User: The target is dTDP-4-dehydrorhamnose 3,5-epimerase: MMHDVKIKKLKLLPDERGFLMEMLRCDDEVFKDFGQVYITGCARGIAKAWHYHKEQTDNFVCVYGRALVVLCDLRDGSPTYGVSQEFILDAPPLKGEGNMLLQIPALVVHGFTAYECDDARIINIPTLPYKYEKPDEYRYPWNSEEIPYKWPPYVTRGG

The starting minibinder is: MLSYRIKQPVLRPYLTEEEKEQVAELERILRESDDPEEQEYALNMLAALYSRAGRRWKKKREERRQ

Computed backbone of the complex, before any changes:
């Protein structure tokens, strides 16, 4: 496991009307702080990558389709420096190991794409709100050779 | 199959031949084992091996900048 990356397994509770799935509670062991909640989506064949934050921790939950989320560890001094790790996040009502909250530490490079579907949607619950005047948001081109990872061949565009 | 996995074709050239053999055995364990503890051990060992390769990859890139 990449250093300091945490997973909360989510419990999908189906019934005759639909389902309930809690995502993040302020009394969860993984909870650090609340900054904001937003939704982001990505189509098949495109990567939303690469992003990292200097202060913010992200909490990713897939809420539509399936997402391939990729983390790359370029943190100086990390015991897992250079590692890339793939995570398949599943949205309800699909029940399985991919029902997770993926916590992404500051300085971990990350991105995602749709996985075996036309559209994937992720709710992010970061620990800080977006700072419009000085955003805590840093980037690499999605196909940068500075990132030791190659997207699957069906991903042909990004940003 | 696990929902999360280590995929490192970019770093593979920076493994030693002995490390490549270790990676192949760990990948076999991840494909064949149904024991969660064995799977976790294999993932942690893979992360360690590829981190060594990642440091060599970083050193090569820094040399190219000179």
């Amino acid at each position: 496991m990449m250093h300091d990356v945490k997973i909360k397994k989510l419990k999908l509770l189906p019934d005759e009307r639909g389902f309930l799935m809690e995502m993040l509670r302020c009394d969860d062991e993984v909870f650090k702080d609340f900054g904001q909640v937003y939704i982001t989506g990505c189509a098949r064949g495109i990567a939303k990558a690469w992003h990292y934050h200097k202060e913010q921790t992200d909490n990713f939950v897939c809420v539509y389709g399936r997402a391939l989320v990729v983390l790359c560890d370029l943190r100086d001094g990390s015991p897992t420096y250079g590692v890339s790790q793939e995570f398949i996040l599943d949205a309800p009502p699909l029940k399985g190991e991919g029902n997770m909250l993926l916590q992404i530490p500051a300085l971990v490079v990350h991105g995602f794409t749709a996985y075996e579907c036309d559209d994937a949607r992720i709710i992010n619950i970061p620990t800080l709100p977006y700072k419009y005047e000085k955003p805590d948001e840093y980037r690499y081109p999605w196909n940068s050779e500075e990132i030791p990872y190659k997207w699957p061949p069906y991903v042909t565009r990004g940003g | 199959m696990l929902s999360y996995r280590i995929k490192q074709p970019v770093l593979r050239p920076y493994l030693t031949e002995e490390e490549k053999e270790q990676v192949a055995e760990l990948e076999r364990i991840l494909r064949e084992s149904d024991d969660p503890e064995e799977q976790e051990y294999a993932l942690n060992m893979l992360a360690a091996l590829y981190s060594r390769a990642g440091r060599r990859w970083k050193k090569k890139r820094e040399e190219r900048r000179q």

Where do they meet?

Expert: Binder residues 3 to 6 run alongside the target strand spanning Gly82 to Ile88. The following loop lies against target Pro148 and Tyr149, and the binder's second helix reaches target Met1, Tyr81 and the acidic Asp76 and Glu146. All structures and binding outcomes here are a model's predictions, not measurements.

User: What do L2R, I6Q and Q8V do to the binder?

Expert: Together they are predicted to be very damaging. Leu2 has no stable partner, but Ile6 rests on target Val83 and Gln85, and Gln8 hydrogen-bonds to target Ser84. The variant cannot be placed reliably, so the cause is uncertain.

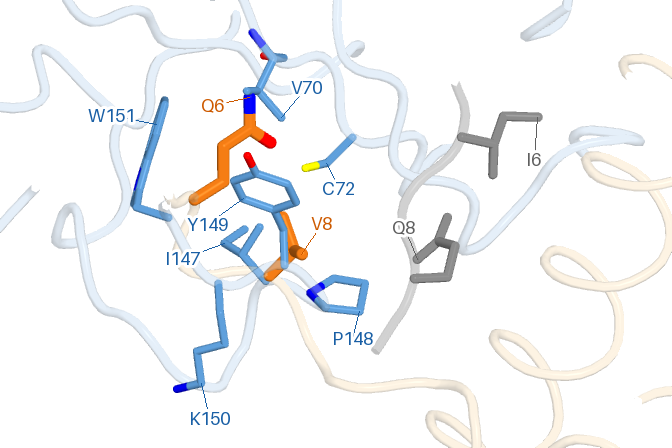
Q8V and I6Q, overlaid on the earlier pose near target Pro148 and Tyr149, with old side chains gray, new ones orange and target residues blue. Dashes in these pictures mark polar contacts in a single prediction; only those that persist from model to model count as bonds in the text.

User: What about S3A, P36E and N44D?

Expert: This variant is computed to be favorable and becomes the running best. Ala3 keeps the backbone bond to target Ile88 while giving up serine's bond to target Gly98, and Asp44 still bonds to target Met1. Glu36 adds a salt bridge to target Lys9, a plausible but unisolated source of the gain.

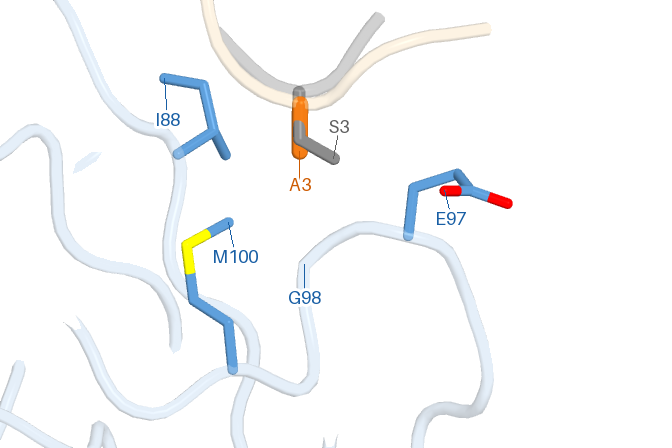
S3A beside target Ile88, Glu97 and Gly98.

User: And A3G with G54A?

Expert: The pair is computed to be unfavorable. Ala54 and Arg55 gain packing against target Tyr81, but Gly3 loses contact with target Glu97. Glycine's flexibility may also loosen the adjoining strand.

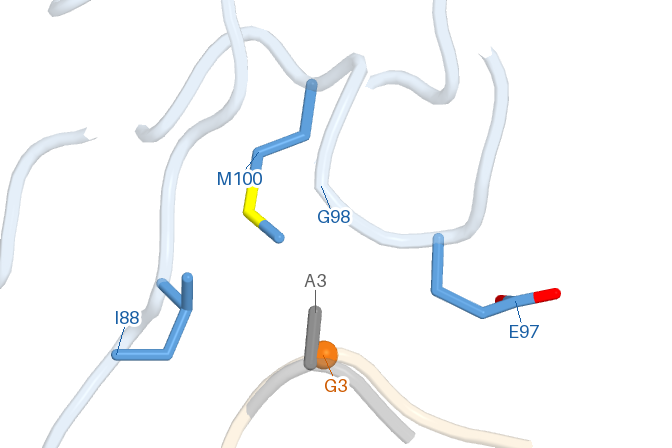
A3G near target Ile88 and Glu97.

User: How do V10T and S51R fare?

Expert: They are predicted to be very harmful, and the pose becomes uncertain. Val10 offers a nonpolar surface to target Pro148 and Tyr149, while Ser51 bonds to the target backbone at Pro79 and Tyr81. Threonine may be too polar, or arginine too long.

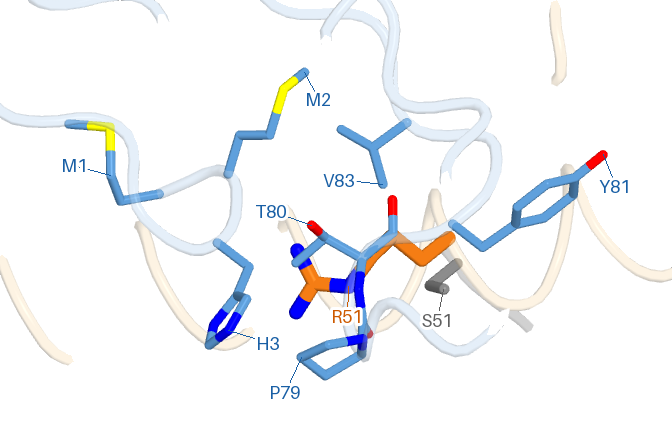
S51R, overlaid on the earlier pose near target Pro79, Thr80 and Tyr81.

User: What happens with R5K and Q8Y?

Expert: The combination is computed to be strongly unfavorable. Lys5 keeps the positive charge yet loses arginine's salt bridge and backbone bond with target Glu86. Tyr8 loses the bond to target Ser84, and Ile6 leaves target Val83, suggesting disrupted strand pairing.

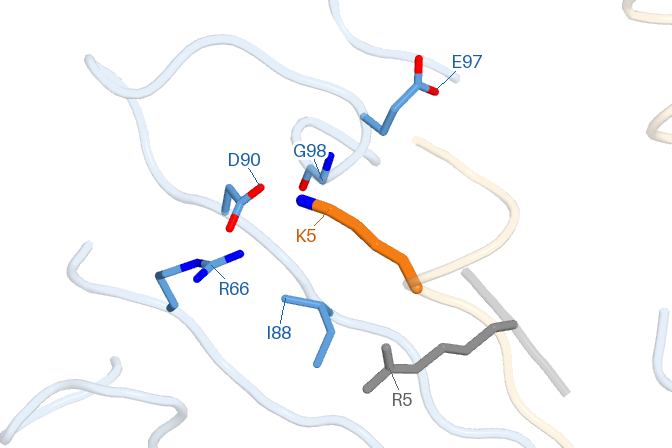
R5K, with the old binder overlaid on the new pose near target Ile88, Asp90 and Glu97.

User: And W57K with K58L, in the second helix?

Expert: These are predicted to be severely damaging. In the running best, Trp57 lies against target Glu146 and Pro148, and Lys58 pairs with target Asp76. No dependable pose emerges, but losing either the ring or that charge pair could matter.

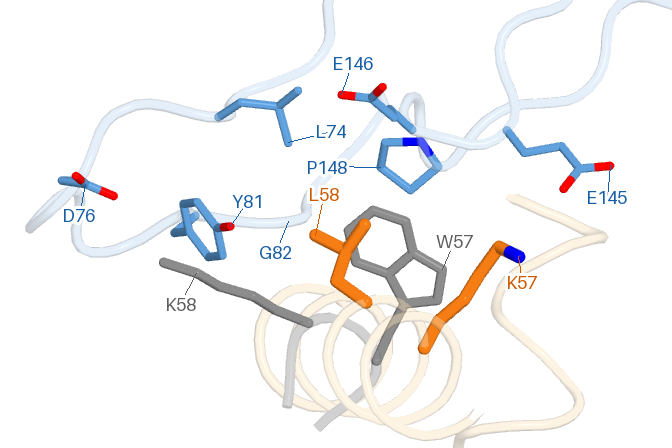
W57K and K58L near target Asp76, Glu146 and Pro148.

User: What do K7V and L43V bring?

Expert: They are predicted to be advantageous and join the running best. Lys7 only grazes the target strand, whereas Val7 settles against target Glu86, and its branched shape may suit an extended backbone. However, position 43 loses its backbone bond to target Met1, Ile6 leaves target Val83, and Glu36 nears the like-charged target Glu97. The contacts alone do not explain the gain.

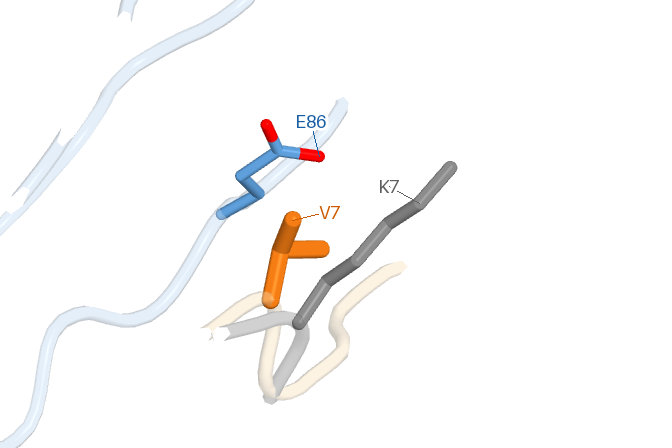
K7V beside target Glu86.

User: What about L11K and G54F?

Expert: This variant is computed to be highly unfavorable. Phe54 covers target Tyr81, Gly82 and Pro148, but Lys11 gives up leucine's contact with that proline. Val7 gains a backbone bond to target Ser84, while Gln8 and Trp57 lose packing. The added ring may displace its neighbors, and lysine may suit the nonpolar patch poorly.

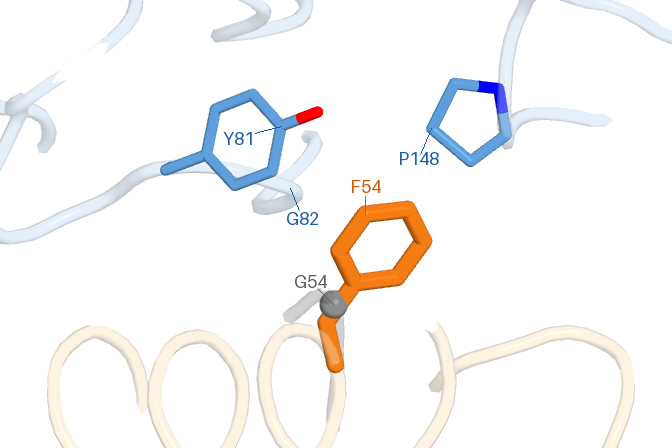
G54F with target Tyr81, Gly82 and Pro148.

User: And V7L, D44W and W57N?

Expert: All together they are predicted to be very harmful. They enlarge the side chains facing target Glu86 and Met1 and remove the ring beside target Pro148. Without a trustworthy pose, their effects cannot be traced.

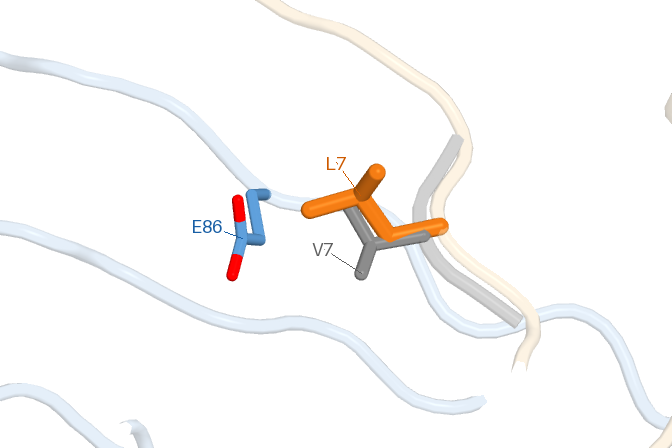
V7L beside target Glu86.

User: What if W57N comes with Q8Y instead?

Expert: That too is predicted to be severely damaging, with no clear placement. Glutamine's amide near target Ser84 and tryptophan's broad face both disappear. Each substitution appears in an earlier losing variant, but never alone.

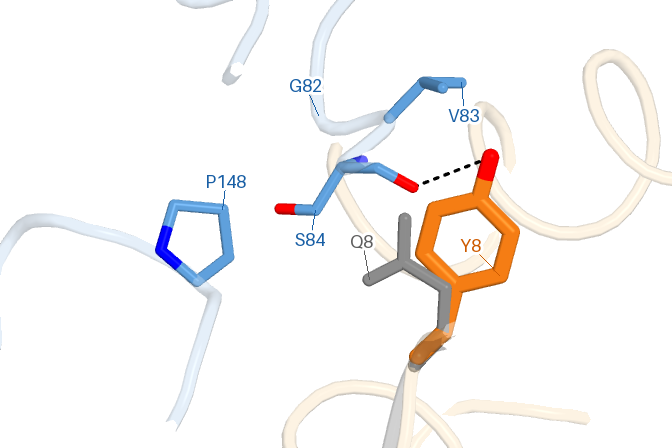
Q8Y near target Val83 and Ser84.

User: How about A3N and W57Y?

Expert: The pair is computed to be strongly unfavorable. Asn3 adds contacts with target Ile88 and Gly98. Tyr57 stays on target Pro148 but trades packing against target Glu146 for a bond to the backbone of target Glu145. New hydrogen bonds may not repay the cost of taking polar groups out of water.

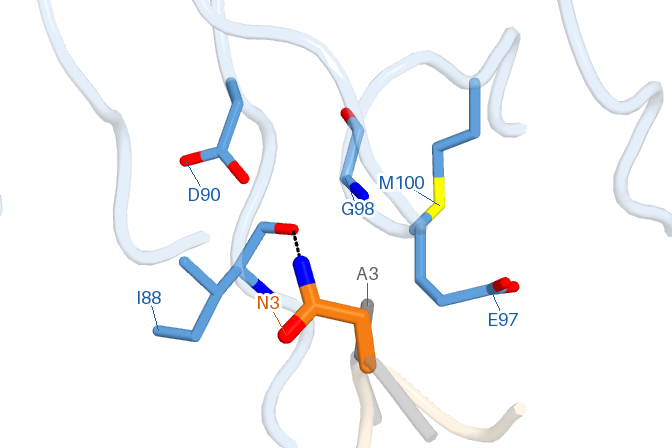
A3N among target Ile88, Glu97 and Gly98.

User: What follows from I6L, E36F and V43R?

Expert: The set is predicted to be very harmful. Leu6 still meets target Gln85, and Arg43 only brushes target Met1. The likelier costs are Glu36's salt bridge to target Lys9 and Asp44's bond to target Met1, which both vanish.

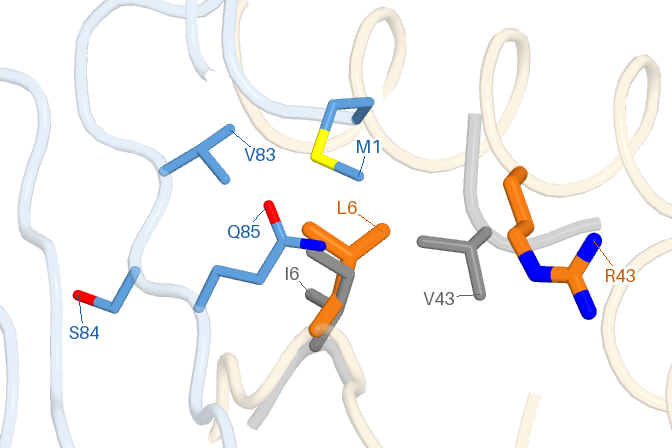
I6L and V43R near target Met1, Val83 and Gln85.

User: And V43F, K58N and R61H?

Expert: These are computed to be highly unfavorable, leaving the pose unresolved. Val43 makes little contact, but Lys58 pairs with target Asp76 and Arg61 bonds to the backbone of target Glu145. Shorter, largely neutral replacements probably suit those acidic loops less well.

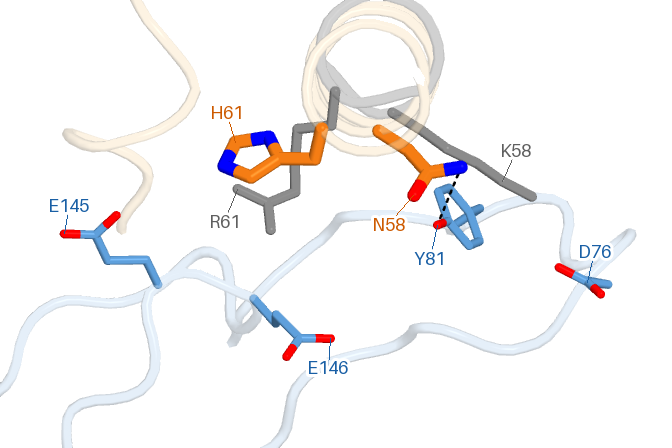
K58N and R61H near target Asp76, Glu145 and Glu146.

User: What about Q8G and Y41W?

Expert: This variant is predicted to be helpful and becomes the running best. Gly8 gives up glutamine's contacts, and Arg65 loses its salt bridge to target Glu146. In exchange, Ile6 regains target Val83, while Val7 forms a backbone bond with target Ser84 and reaches target Tyr149. Glycine may let the loop bend so its neighbors fit better. Neither residue at 41 has a lasting target contact, though Trp41 could still contribute.

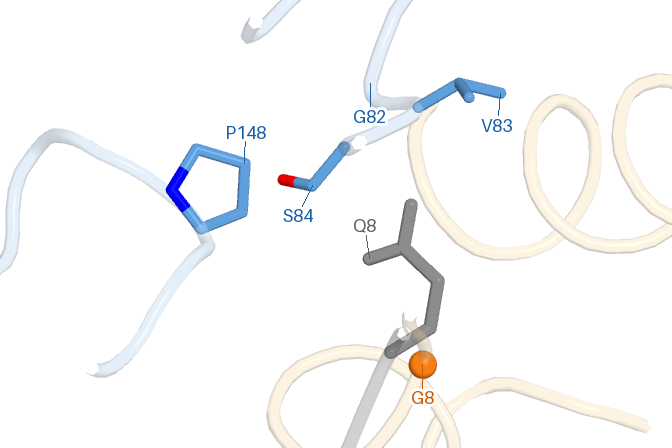
Q8G near target Val83 and Ser84.

User: How do A3W, L11M and K58A fare?

Expert: They are predicted to be very damaging. Trp3 adds packing against target Ile88 and Gly98, and Met11 keeps leucine's partners. Ala58 cannot form the salt bridge to target Asp76, the most visible loss, though not an isolated one.

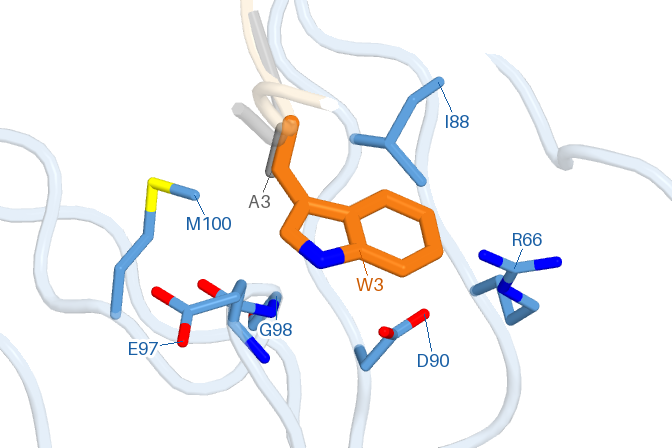
A3W among target Ile88, Glu97 and Gly98.

User: And R5P, V7Y and Y50V?

Expert: The result is computed to be strongly unfavorable. Pro5 and Val50 both meet target Val83, but proline lacks the backbone NH and the charge that arginine offers target Glu86. Tyr7 also loses valine's contacts, so the strand pairing probably unravels.

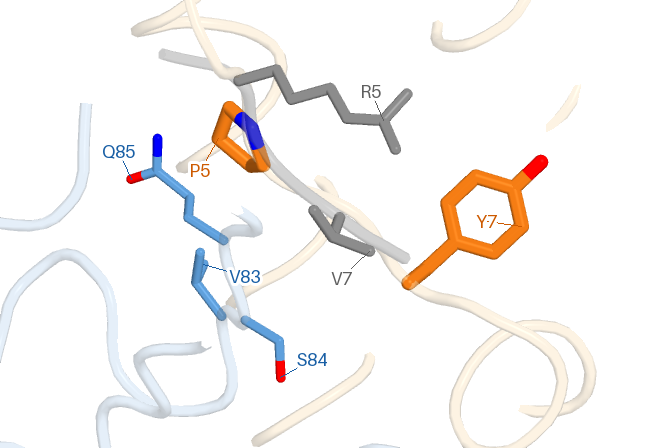
R5P and V7Y, with the old binder overlaid on the new pose near target Val83, Ser84 and Gln85.

User: What do R5H and A47S do?

Expert: They are predicted to be very harmful. His5 keeps the backbone bond to target Glu86 but loses the salt bridge, while Ser47, like alanine, only skims the target. Arg65 regains target Glu146 without rescuing the variant. This suggests that Arg5's side chain matters, although serine could also weaken the helix.

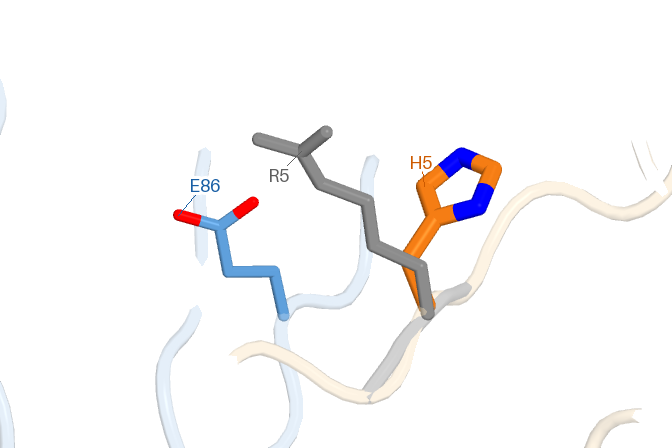
R5H beside target Glu86.

User: What about Y4A and L11F?

Expert: The pair is predicted to be severely damaging, and its position on the target is unclear. Alanine removes the ring lying against target Met1, Ile7 and Phe87. Phenylalanine may also fit poorly where Leu11 meets target Gly82 and Pro148.

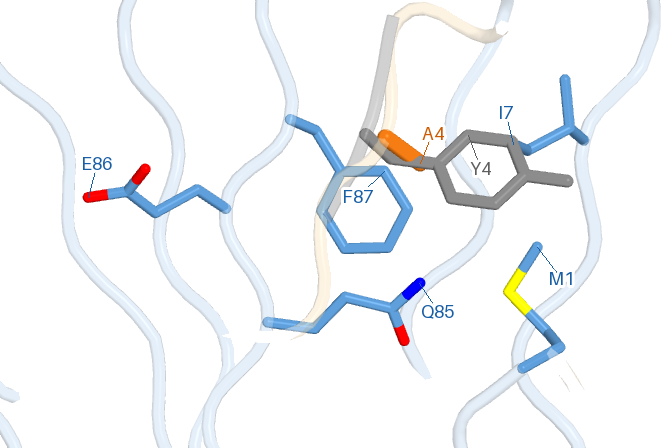
Y4A near target Met1, Ile7 and Phe87.

User: Which design is best overall?

Expert: The one carrying S3A, K7V, Q8G, P36E, Y41W, L43V and N44D. It is computed to be far more favorable than the start, with a confidently modelled interface: MLAYRIVGPVLRPYLTEEEKEQVAELERILRESDDEEEQEWAVDMLAALYSRAGRRWKKKREERRQ

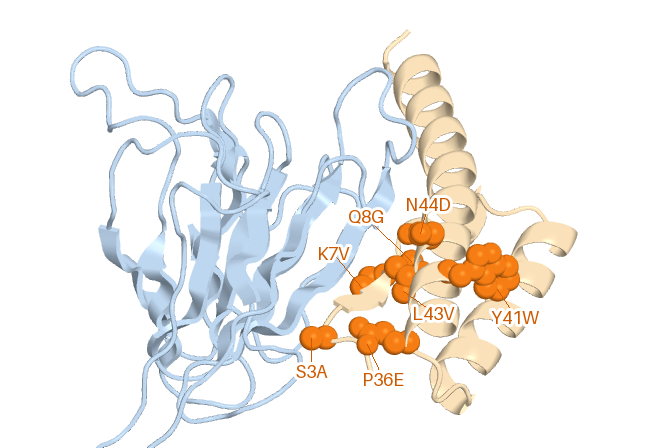
The final complex, with the target pale blue, the binder pale orange and side chains that differ from the start as orange spheres.

User: So what does this target want from a binder?

Expert: The predictions favor backbone pairing with target Ser84, Glu86 and Ile88. Along that stretch, the binder does best with a small Ala3, an aromatic Tyr4, Arg5 for the salt bridge, branched nonpolar Ile6 and Val7, and then a flexible Gly8. Hydrophobic Val10, Leu11 and Trp57 surround target Pro148. On the helix, the favored arrangement has Glu36 facing target Lys9, Asp44 and a compact Ser51 bonding to target backbone, and positive Lys58 and Arg61 beside the acidic loops.

Because substitutions come in groups, each preference is an inference. The predictions argue against proline in the strand, removing the rings at 4 or 57, giving up the salt bridges at 5, 36 or 58, and adding bulk at 3 or 54 merely to gain contact.